A tryptophan lies near the middle of the binding site on this WXG100 family type VII secretion target from Saccharopolyspora, surrounded by a long, largely helical surface. The starting design is a 70-residue minibinder with three helices. All structures and binding effects described here are computed, and none has been measured.

Target sequence: MTAANPPFPEEQATKIIEYAEKTGQDVIVRMVNEVRDWLGHPEAVLGIARLWSPAAKAELLQADETVTNARTAIAASWTGSASEAYIAYLDHVTKVMQDTADLFDRFSKKLLDMRDHITEAYKIAIGLIGNTAAEVISLTGGLIARIHETIFDVADEVLQALANFVRQMTSTAERVVQVMADFRRSGVEIAQVAADLKIPEPLPAAAAEPSDWKVRPK

Starting binder: MKSQVDDLVDFFEVFKMSGKFSERLMKLLDYLIEQLGKPPPDGDGSEEIDELIERLKRLRKFFEKIRDAR

Structure prediction before any mutation:
């Protein structure tokens, strides 16, 4: 059983937003609201990763076995240059299918790695929200008006806590940006390898002429 | 002022990239299906070629499913 991701800390986030608005820190409001969306649809990403491997890979391996069966049947029944050209074509097909199967595993792994790294960053981010909320509540006794009251005068300490939050959250958000950039780069590389697969040349004319096929004697 | 958080890429890029990969693979499969069907050798071996073509069509349909996943 996979442990569920921790829920977004709505109460603590609301508190930080209140303090951010009171102190004019609109960037914090945007940061906190964006963290809510970092995980997106983690079950959908897992579903797509499983569709590539093992599901699509299993279908590909079944097709590859069928190529082997066809090769064997044709070699047993036919002889001559036409059947030899067709068999060479089938050998090309199985090579392309095997190279393609490796891409399925690579793409599935990249999806799972991306999800795992973003999940790690999300956990850090909600911890920062919780810790900062606790800090500003402690500084003000939970009374936001104390930020500007002369007798309590905690404005500098609250501003410092919020500045530390911005710094740490910016560093964490940069990790998410980098994870997505790495995923895009990996996806482009995988798509380019797929586009550059050695697609077999058209079937030679000799293999395309039924009259050029010779039944194997016996 | 722009926040770096506001510029973060959402997970919709996952679906786009998976879809592009699936479309590329569907084109490869269409090509193979066409080429393997050109010499319909009557007799031994033709059933295995027909089965291979049906497997490639099934795999193509599987990539359609992946392309359309959200």

Every swap is in the binder, and each mutant is made from and compared with the running best, initially the starting design.

## Mutant 1

The predicted effect of R24K/L59F on affinity is detrimental. In binder helix 2, Arg24 rests on target Ala195, which the shorter lysine only grazes. In helix 3, Phe59 keeps the leucine's contacts with target Glu59 and Leu60 and adds Phe104. Elsewhere, binder Leu8 leaves target Trp38. These mixed changes point to no single cause, and the starting design is kept.

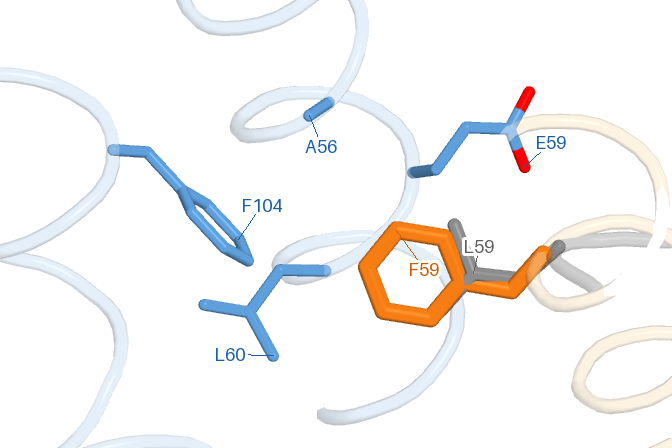
L59F beside target Ala56, Glu59, Leu60 and Phe104, with the old side chain gray, the new one orange and target residues blue. Here and below, any dashes link polar atoms that lie close in one sampled model; the discussion ignores those that don't recur across predictions.

## Mutant 2

In the E13L/E48K mutant, predicted recognition of the target is about equal to that of the running best. Leu13 in helix 2 lies against target Phe183 and Arg184, where glutamate made only glancing contact. Lys48 in helix 3 reverses a charge and keeps target Ala70 while losing Asn69 and Ala73. Gains and losses may cancel, and neither swap is retained.

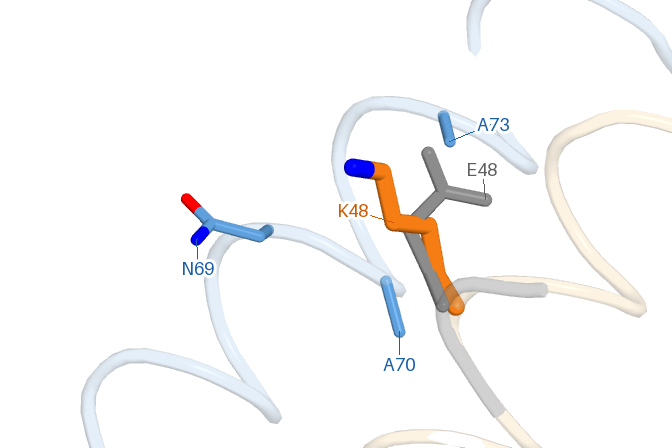
E48K with target Asn69, Ala70 and Ala73.

## Mutant 3

Set against the running best, M1Q/P41E/L56S is predicted to be far worse, and it is discarded. The mutant cannot be placed on the target with confidence. Previously, binder Pro41 sat in a loop against target Trp78 and Trp213, while Met1 brushed target Val27 and Leu56 brushed Ala63 and Met97. Glutamate may suit the tryptophans poorly, or serine may weaken the binder's own helix packing.

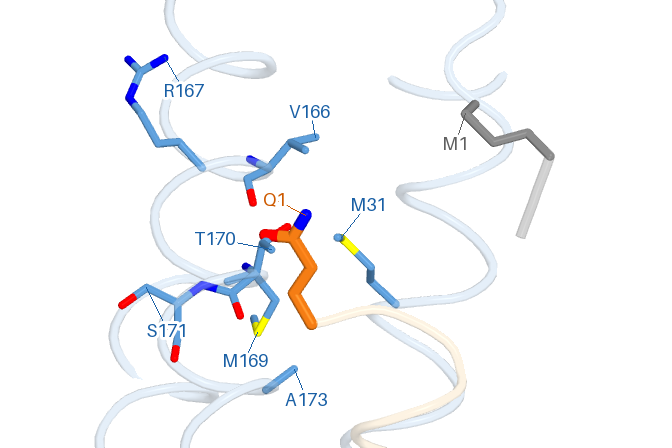
M1Q near target Met31, Met169 and Thr170, with the mutant laid onto the earlier design's pose.

## Mutant 4

Little effect on affinity is expected from M1L/F63P/R70I. Leu1 reaches target Met31 and Thr170, and Ile70 loses arginine's faint contact with target Ala44. In helix 3, Pro63 keeps target Trp52 but gives up Phe104, which binder Phe21 now touches. Proline usually disrupts helices, so its tolerance here may reflect a position near the helix end. The starting design stays.

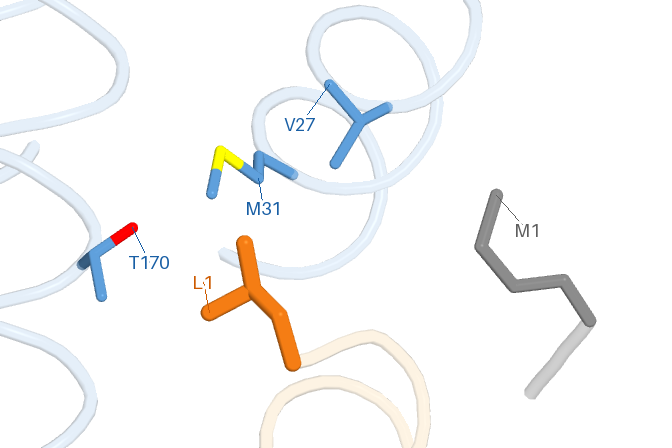
M1L with target Val27, Met31 and Thr170, the old binder laid onto the new pose.

## Mutant 5

With D10Y/F11Y/L36I, modelled recognition improves over the running best, and all three swaps are carried forward. In helix 2, Asp10 only skimmed target Met180. Tyr10 hydrogen-bonds to the backbone of target Leu39 and lies against Val45, Met114, Arg115, Ile118 and Met180, largely the patch that binder Phe11 occupied. Tyr11 moves to target His41 and Ala44.

Binder Ile36 keeps the backbone hydrogen bond to target Tyr86 and trades Tyr89 for Leu90 and Val93. Tyrosine's ring and hydroxyl plausibly suit a greasy patch edged by exposed backbone, but no swap can be credited separately.

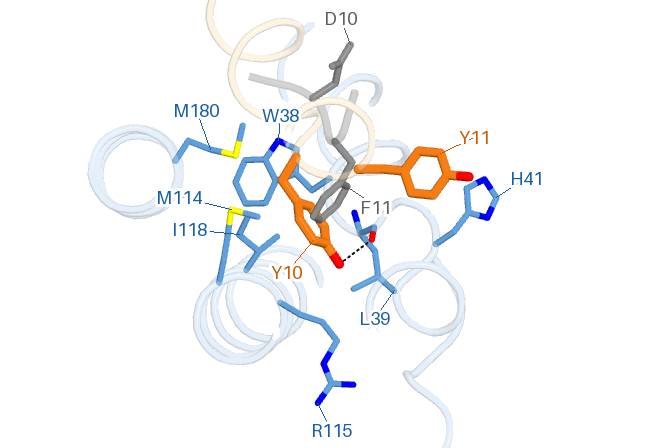
F11Y and D10Y among target Leu39, His41, Met114, Ile118 and Met180.

## Mutant 6

Compared with the running best, R24K/E48F is predicted to be worse and is dropped. Binder Lys24 loses target Ala195, while Phe48 keeps target Ala70 and Ala73 and adds Asn69. Binder Leu59 and Phe62 both leave target Glu59. R24K has now appeared twice with a predicted loss, which casts suspicion on lysine, although it had a partner each time.

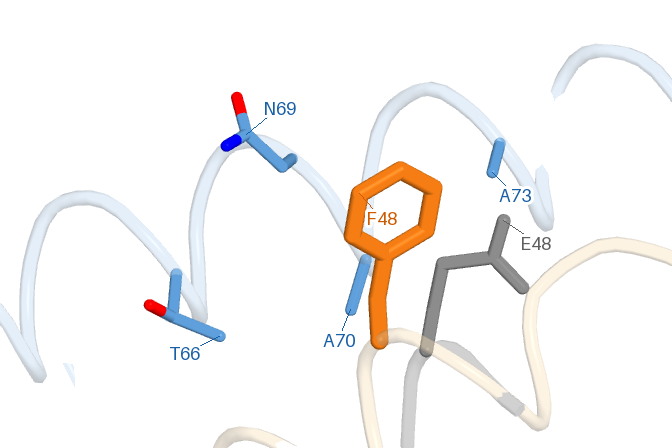
E48F with target Thr66, Asn69, Ala70 and Ala73.

## Mutant 7

The computed effect of M17Q/R24H/L32I on affinity is negligible, so the running best stands. All three swaps lie in helix 2. Gln17 keeps methionine's contacts with target Phe107 and Phe183 but loses Arg184 and Gly187, and Ile32 meets target Val93 as leucine did. His24 leaves target Ala195 and only grazes Ala194, so losing Ala195 is unlikely to explain the lysine results by itself.

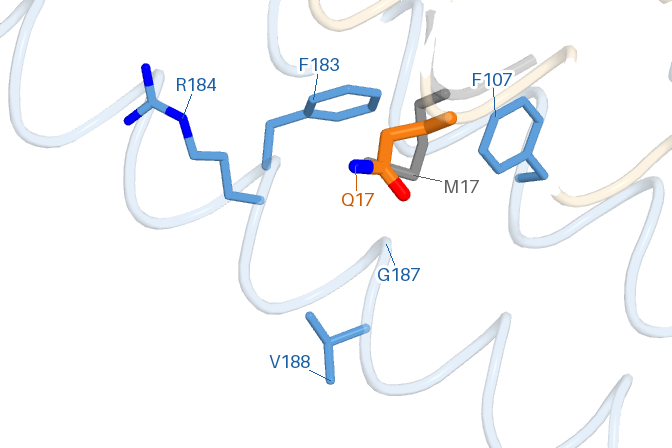
M17Q with target Phe107, Phe183, Arg184 and Gly187.

## Mutant 8

In the D7N/S22M/L56R mutant, predicted recognition is far poorer than in the running best, which is kept. The binder shifts on the target, and its Tyr10 loses target Val45, Met114 and Arg115. Loop residue Asn7 merely brushes target Trp38, Met22 adds target Phe104 to serine's Trp52 contact, and Arg56 has no stable target partner.

Methionine may crowd the tryptophan. Alternatively, since both polar replacements of binder Leu56 accompany large predicted losses, that leucine may support the fold.

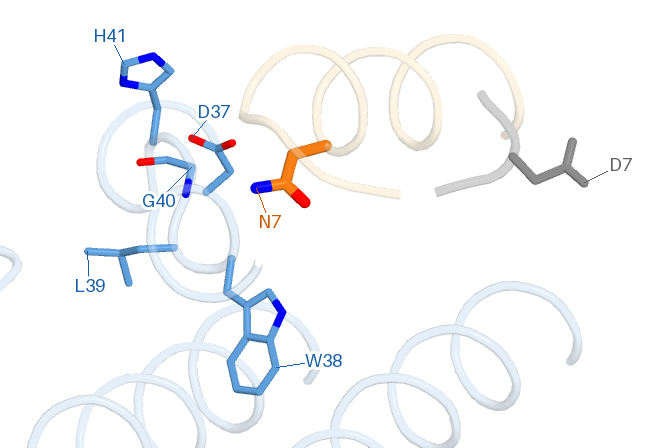
D7N near target Asp37, Trp38 and Gly40, the old binder laid onto the new pose.

## Mutant 9

Y10S/Y31E is predicted to be roughly equivalent to the running best and is not adopted. Binder Ser10 loses the tyrosine's hydrogen bond and all its steady packing, and Glu31 in helix 2 leaves target Ile199. Binder Val9 gains target Trp38, and Leu32 gains Tyr89 and Pro200, perhaps compensating. For all its contacts, binder Tyr10 appears dispensable in this setting.

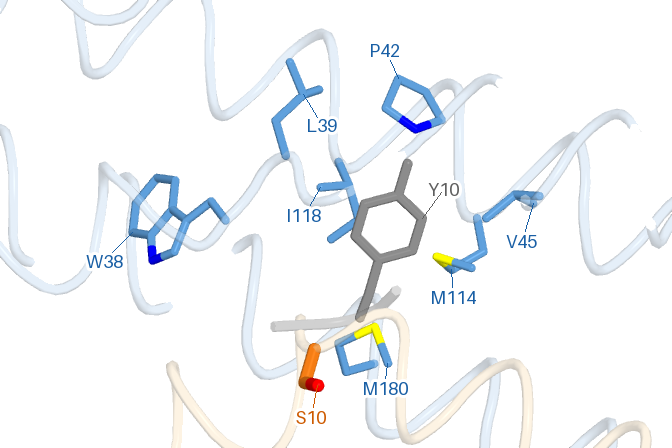
Y10S with target Leu39, Val45, Met114, Ile118 and Met180.

## Mutant 10

The predicted effect of L8S/L28E on affinity is beneficial, and this mutant becomes the running best. In the loop before binder helix 2, Leu8 lay on target Val176 and Val177, whereas Ser8 only skims Asp37 and Gly40. Within that helix, Glu28 keeps target Ile199 but loses Val96. The contacts do not explain the gain. Polar side chains may suit these positions if they are partly exposed to water.

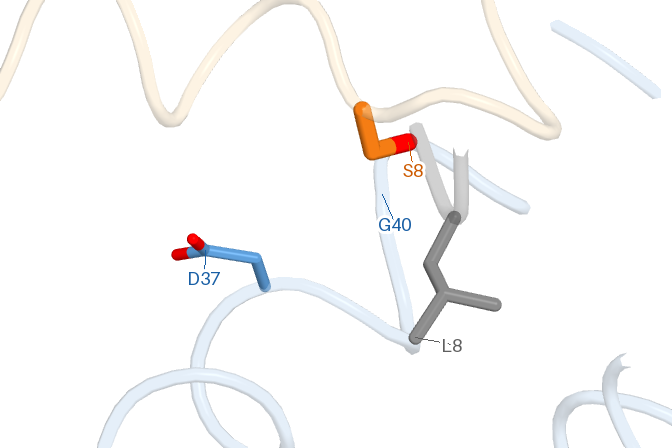
L8S with target Asp37 and Gly40, the old binder laid onto the new pose.

## Mutant 11

For I49V/R55K, modelled recognition about matches that of the running best, and neither swap is kept. In binder helix 3, the smaller Val49 holds target Ile74 but no longer reaches Tyr86. Lys55 retains target Ala63 and Thr66 while giving up arginine's hydrogen bond to Gln62, suggesting that this bond contributes little.

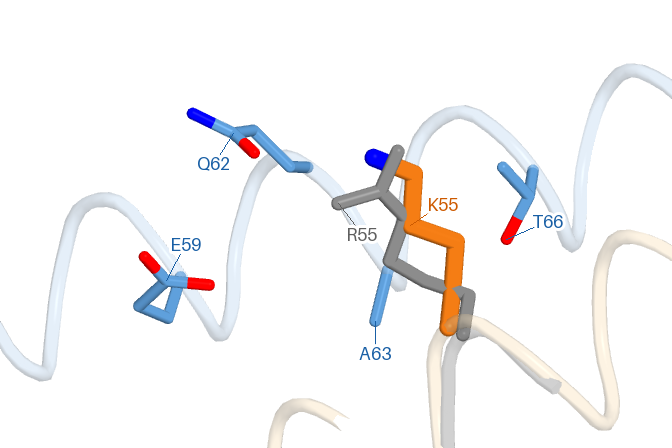
R55K with target Glu59, Gln62, Ala63 and Thr66.

## Mutant 12

Relative to the running best, L32M/E48A is predicted to be much the same and is set aside. Binder Met32 keeps target Val93 and loses Tyr89, while Ala48 keeps target Ala70 and loses Ala73. Nearby, binder Ile36 regains target Leu90. As with the earlier lysine, the glutamate at binder position 48 seems replaceable, consistent with its uncharged partners.

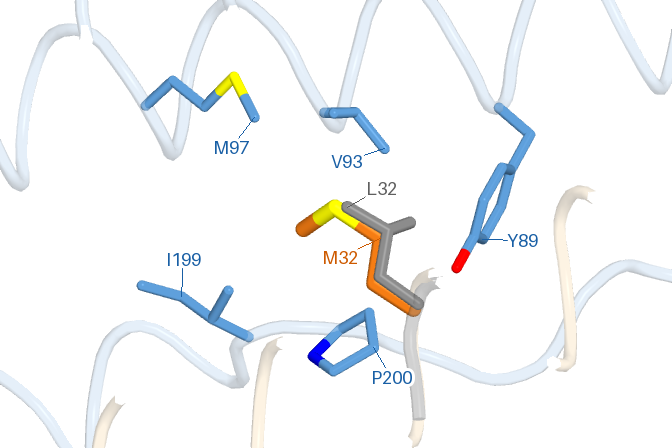
L32M with target Tyr89, Val93, Met97, Ile199 and Pro200.

## Mutant 13

No clear effect on affinity is expected from E13Q/R24D/I49V, leaving the running best unchanged. Binder Glu13 forms a salt bridge with target Arg184; Gln13 substitutes a hydrogen bond and preserves the packing on Met180 and Phe183. Binder Asp24 loses target Ala195, and Val49 again loses Tyr86. Even charge reversal at binder position 24 is tolerated in this combination.

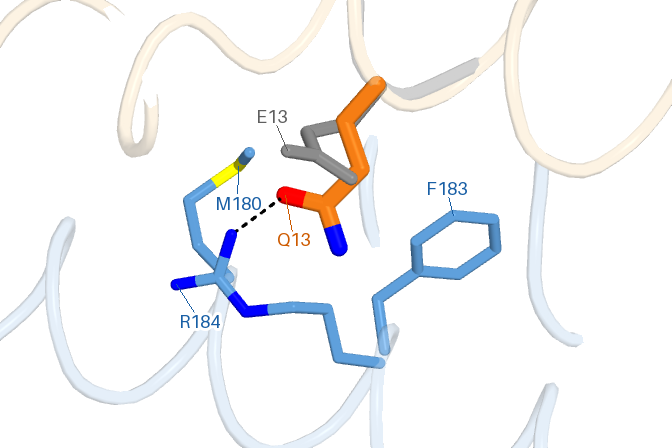
E13Q with target Met180, Phe183 and Arg184.

## Mutant 14

In the E13G/P39Y/L52V mutant, predicted recognition is on a par with the running best, which stays. Binder Gly13 gives up the salt bridge and its packing. In the loop after helix 2, Tyr39 keeps target Tyr86, exchanges Leu203 and Ala207 for Ile74 and Trp213, and hydrogen-bonds to Trp78. In helix 3, Val52 still meets target Thr66 and Val67. The new aromatic contacts may offset the losses.

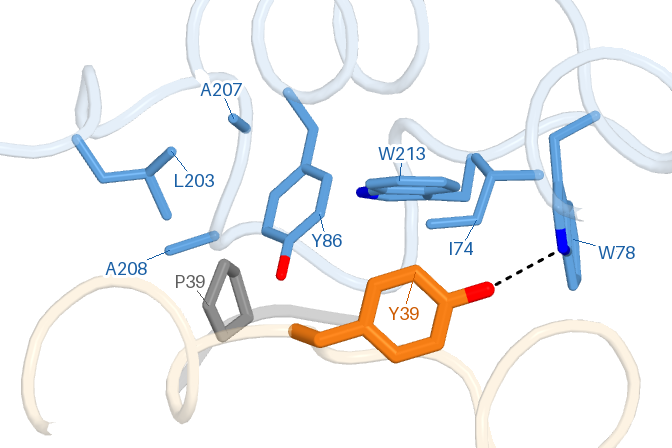
P39Y among target Ile74, Trp78, Tyr86, Leu203 and Trp213.

## Mutant 15

Against the running best, Y10P/L52A is computed to be about equivalent and is not carried forward. Binder Pro10 keeps target Ile118 and Met180 but loses Leu39, Val45 and Met114. Proline is often tolerated at the start of a helix, as here. Binder Ala52 still touches target Thr66 and Val67, so a small side chain appears sufficient.

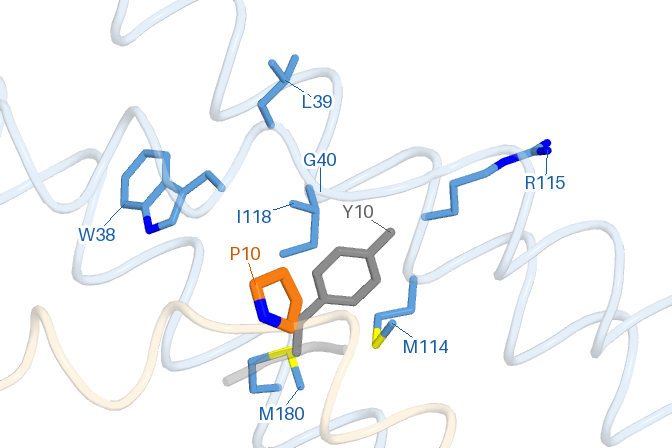
Y10P with target Leu39, Met114, Ile118 and Met180.

## Mutant 16

The predicted effect of Y31E/P39T on affinity is minimal, and the running best is retained. Binder Tyr31 rested on target Pro200 and Pro202, whereas glutamate finds no lasting partner. Binder Thr39 keeps target Ala207 and trades Tyr86 and Leu203 for Ala208. Contacts with this proline-rich target loop seem adaptable.

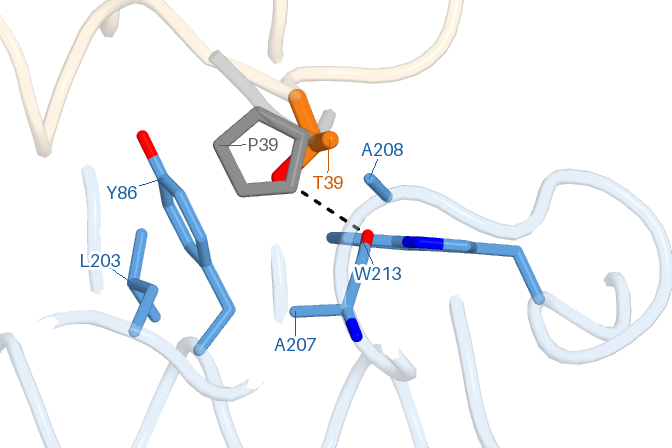
P39T with target Tyr86, Leu203, Ala207, Ala208 and Trp213.

## Mutant 17

With R55M/F63M, modelled recognition is essentially that of the running best, so the swaps are not kept. Binder Met55 lies on target Gln62, Ala63 and Thr66 without arginine's hydrogen bond. Binder Met63 meets target Trp52 and Phe104 just as phenylalanine did. Methionine's flexible, nonpolar chain apparently supplies enough packing at both positions.

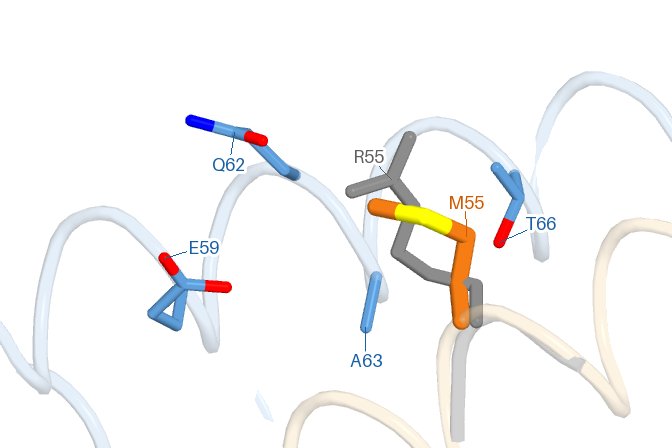
R55M with target Glu59, Gln62, Ala63 and Thr66.

## What the predictions favor

The overall best is mutant 10, which carries L8S/D10Y/F11Y/L28E/L36I. It is predicted to bind far better than the starting design, with a confidently modelled interface.

Final binder: MKSQVDDSVYYFEVFKMSGKFSERLMKELDYLIEQIGKPPPDGDGSEEIDELIERLKRLRKFFEKIRDAR

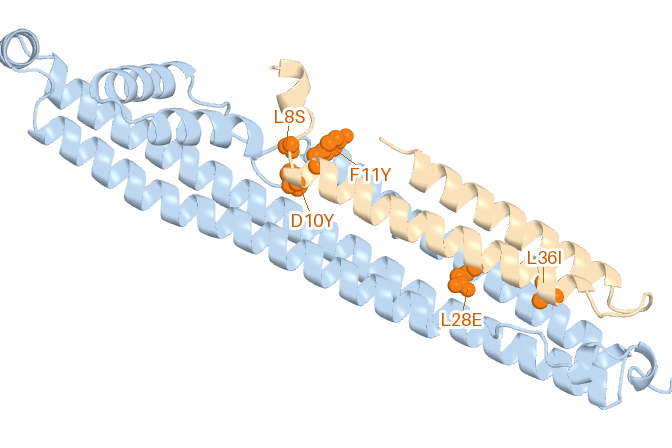
The final complex, with the target pale blue, the binder pale orange and side chains that differ from the start as orange spheres.

The predictions favor two helices presenting hydrophobic faces around target Trp52, Phe104 and Phe107. Binder Phe21, Leu25, Phe63 and Ile66 surround the tryptophan, Ser18 hydrogen-bonds to it, and Val14 and Phe15 cover target Ile48. Farther along, binder Gln35, Ile36 and Asp44 form hydrogen bonds involving backbone at target Leu203, Tyr86 and Trp78, and Pro41 meets Trp78 and Trp213. Many of these positions are never varied, so their importance is inferred from the structure.

The favored combinations are tyrosines at binder positions 10 and 11 with isoleucine at 36, and polar residues at 8 and 28. Tyr10 itself appears replaceable. Binder positions 13, 31, 39 and 55 accept varied chemistry, 32, 49 and 52 accept other nonpolar side chains, and 63 need not be aromatic.

The predictions caution most strongly against polar residues at binder position 56, glutamate at 41 and a bulky side chain at 22, and more mildly against lysine at 24 and phenylalanine at 48 or 59. Each appears only alongside other swaps, so none is individually established as harmful. Extra contacts alone are a poor guide to predicted affinity for this target.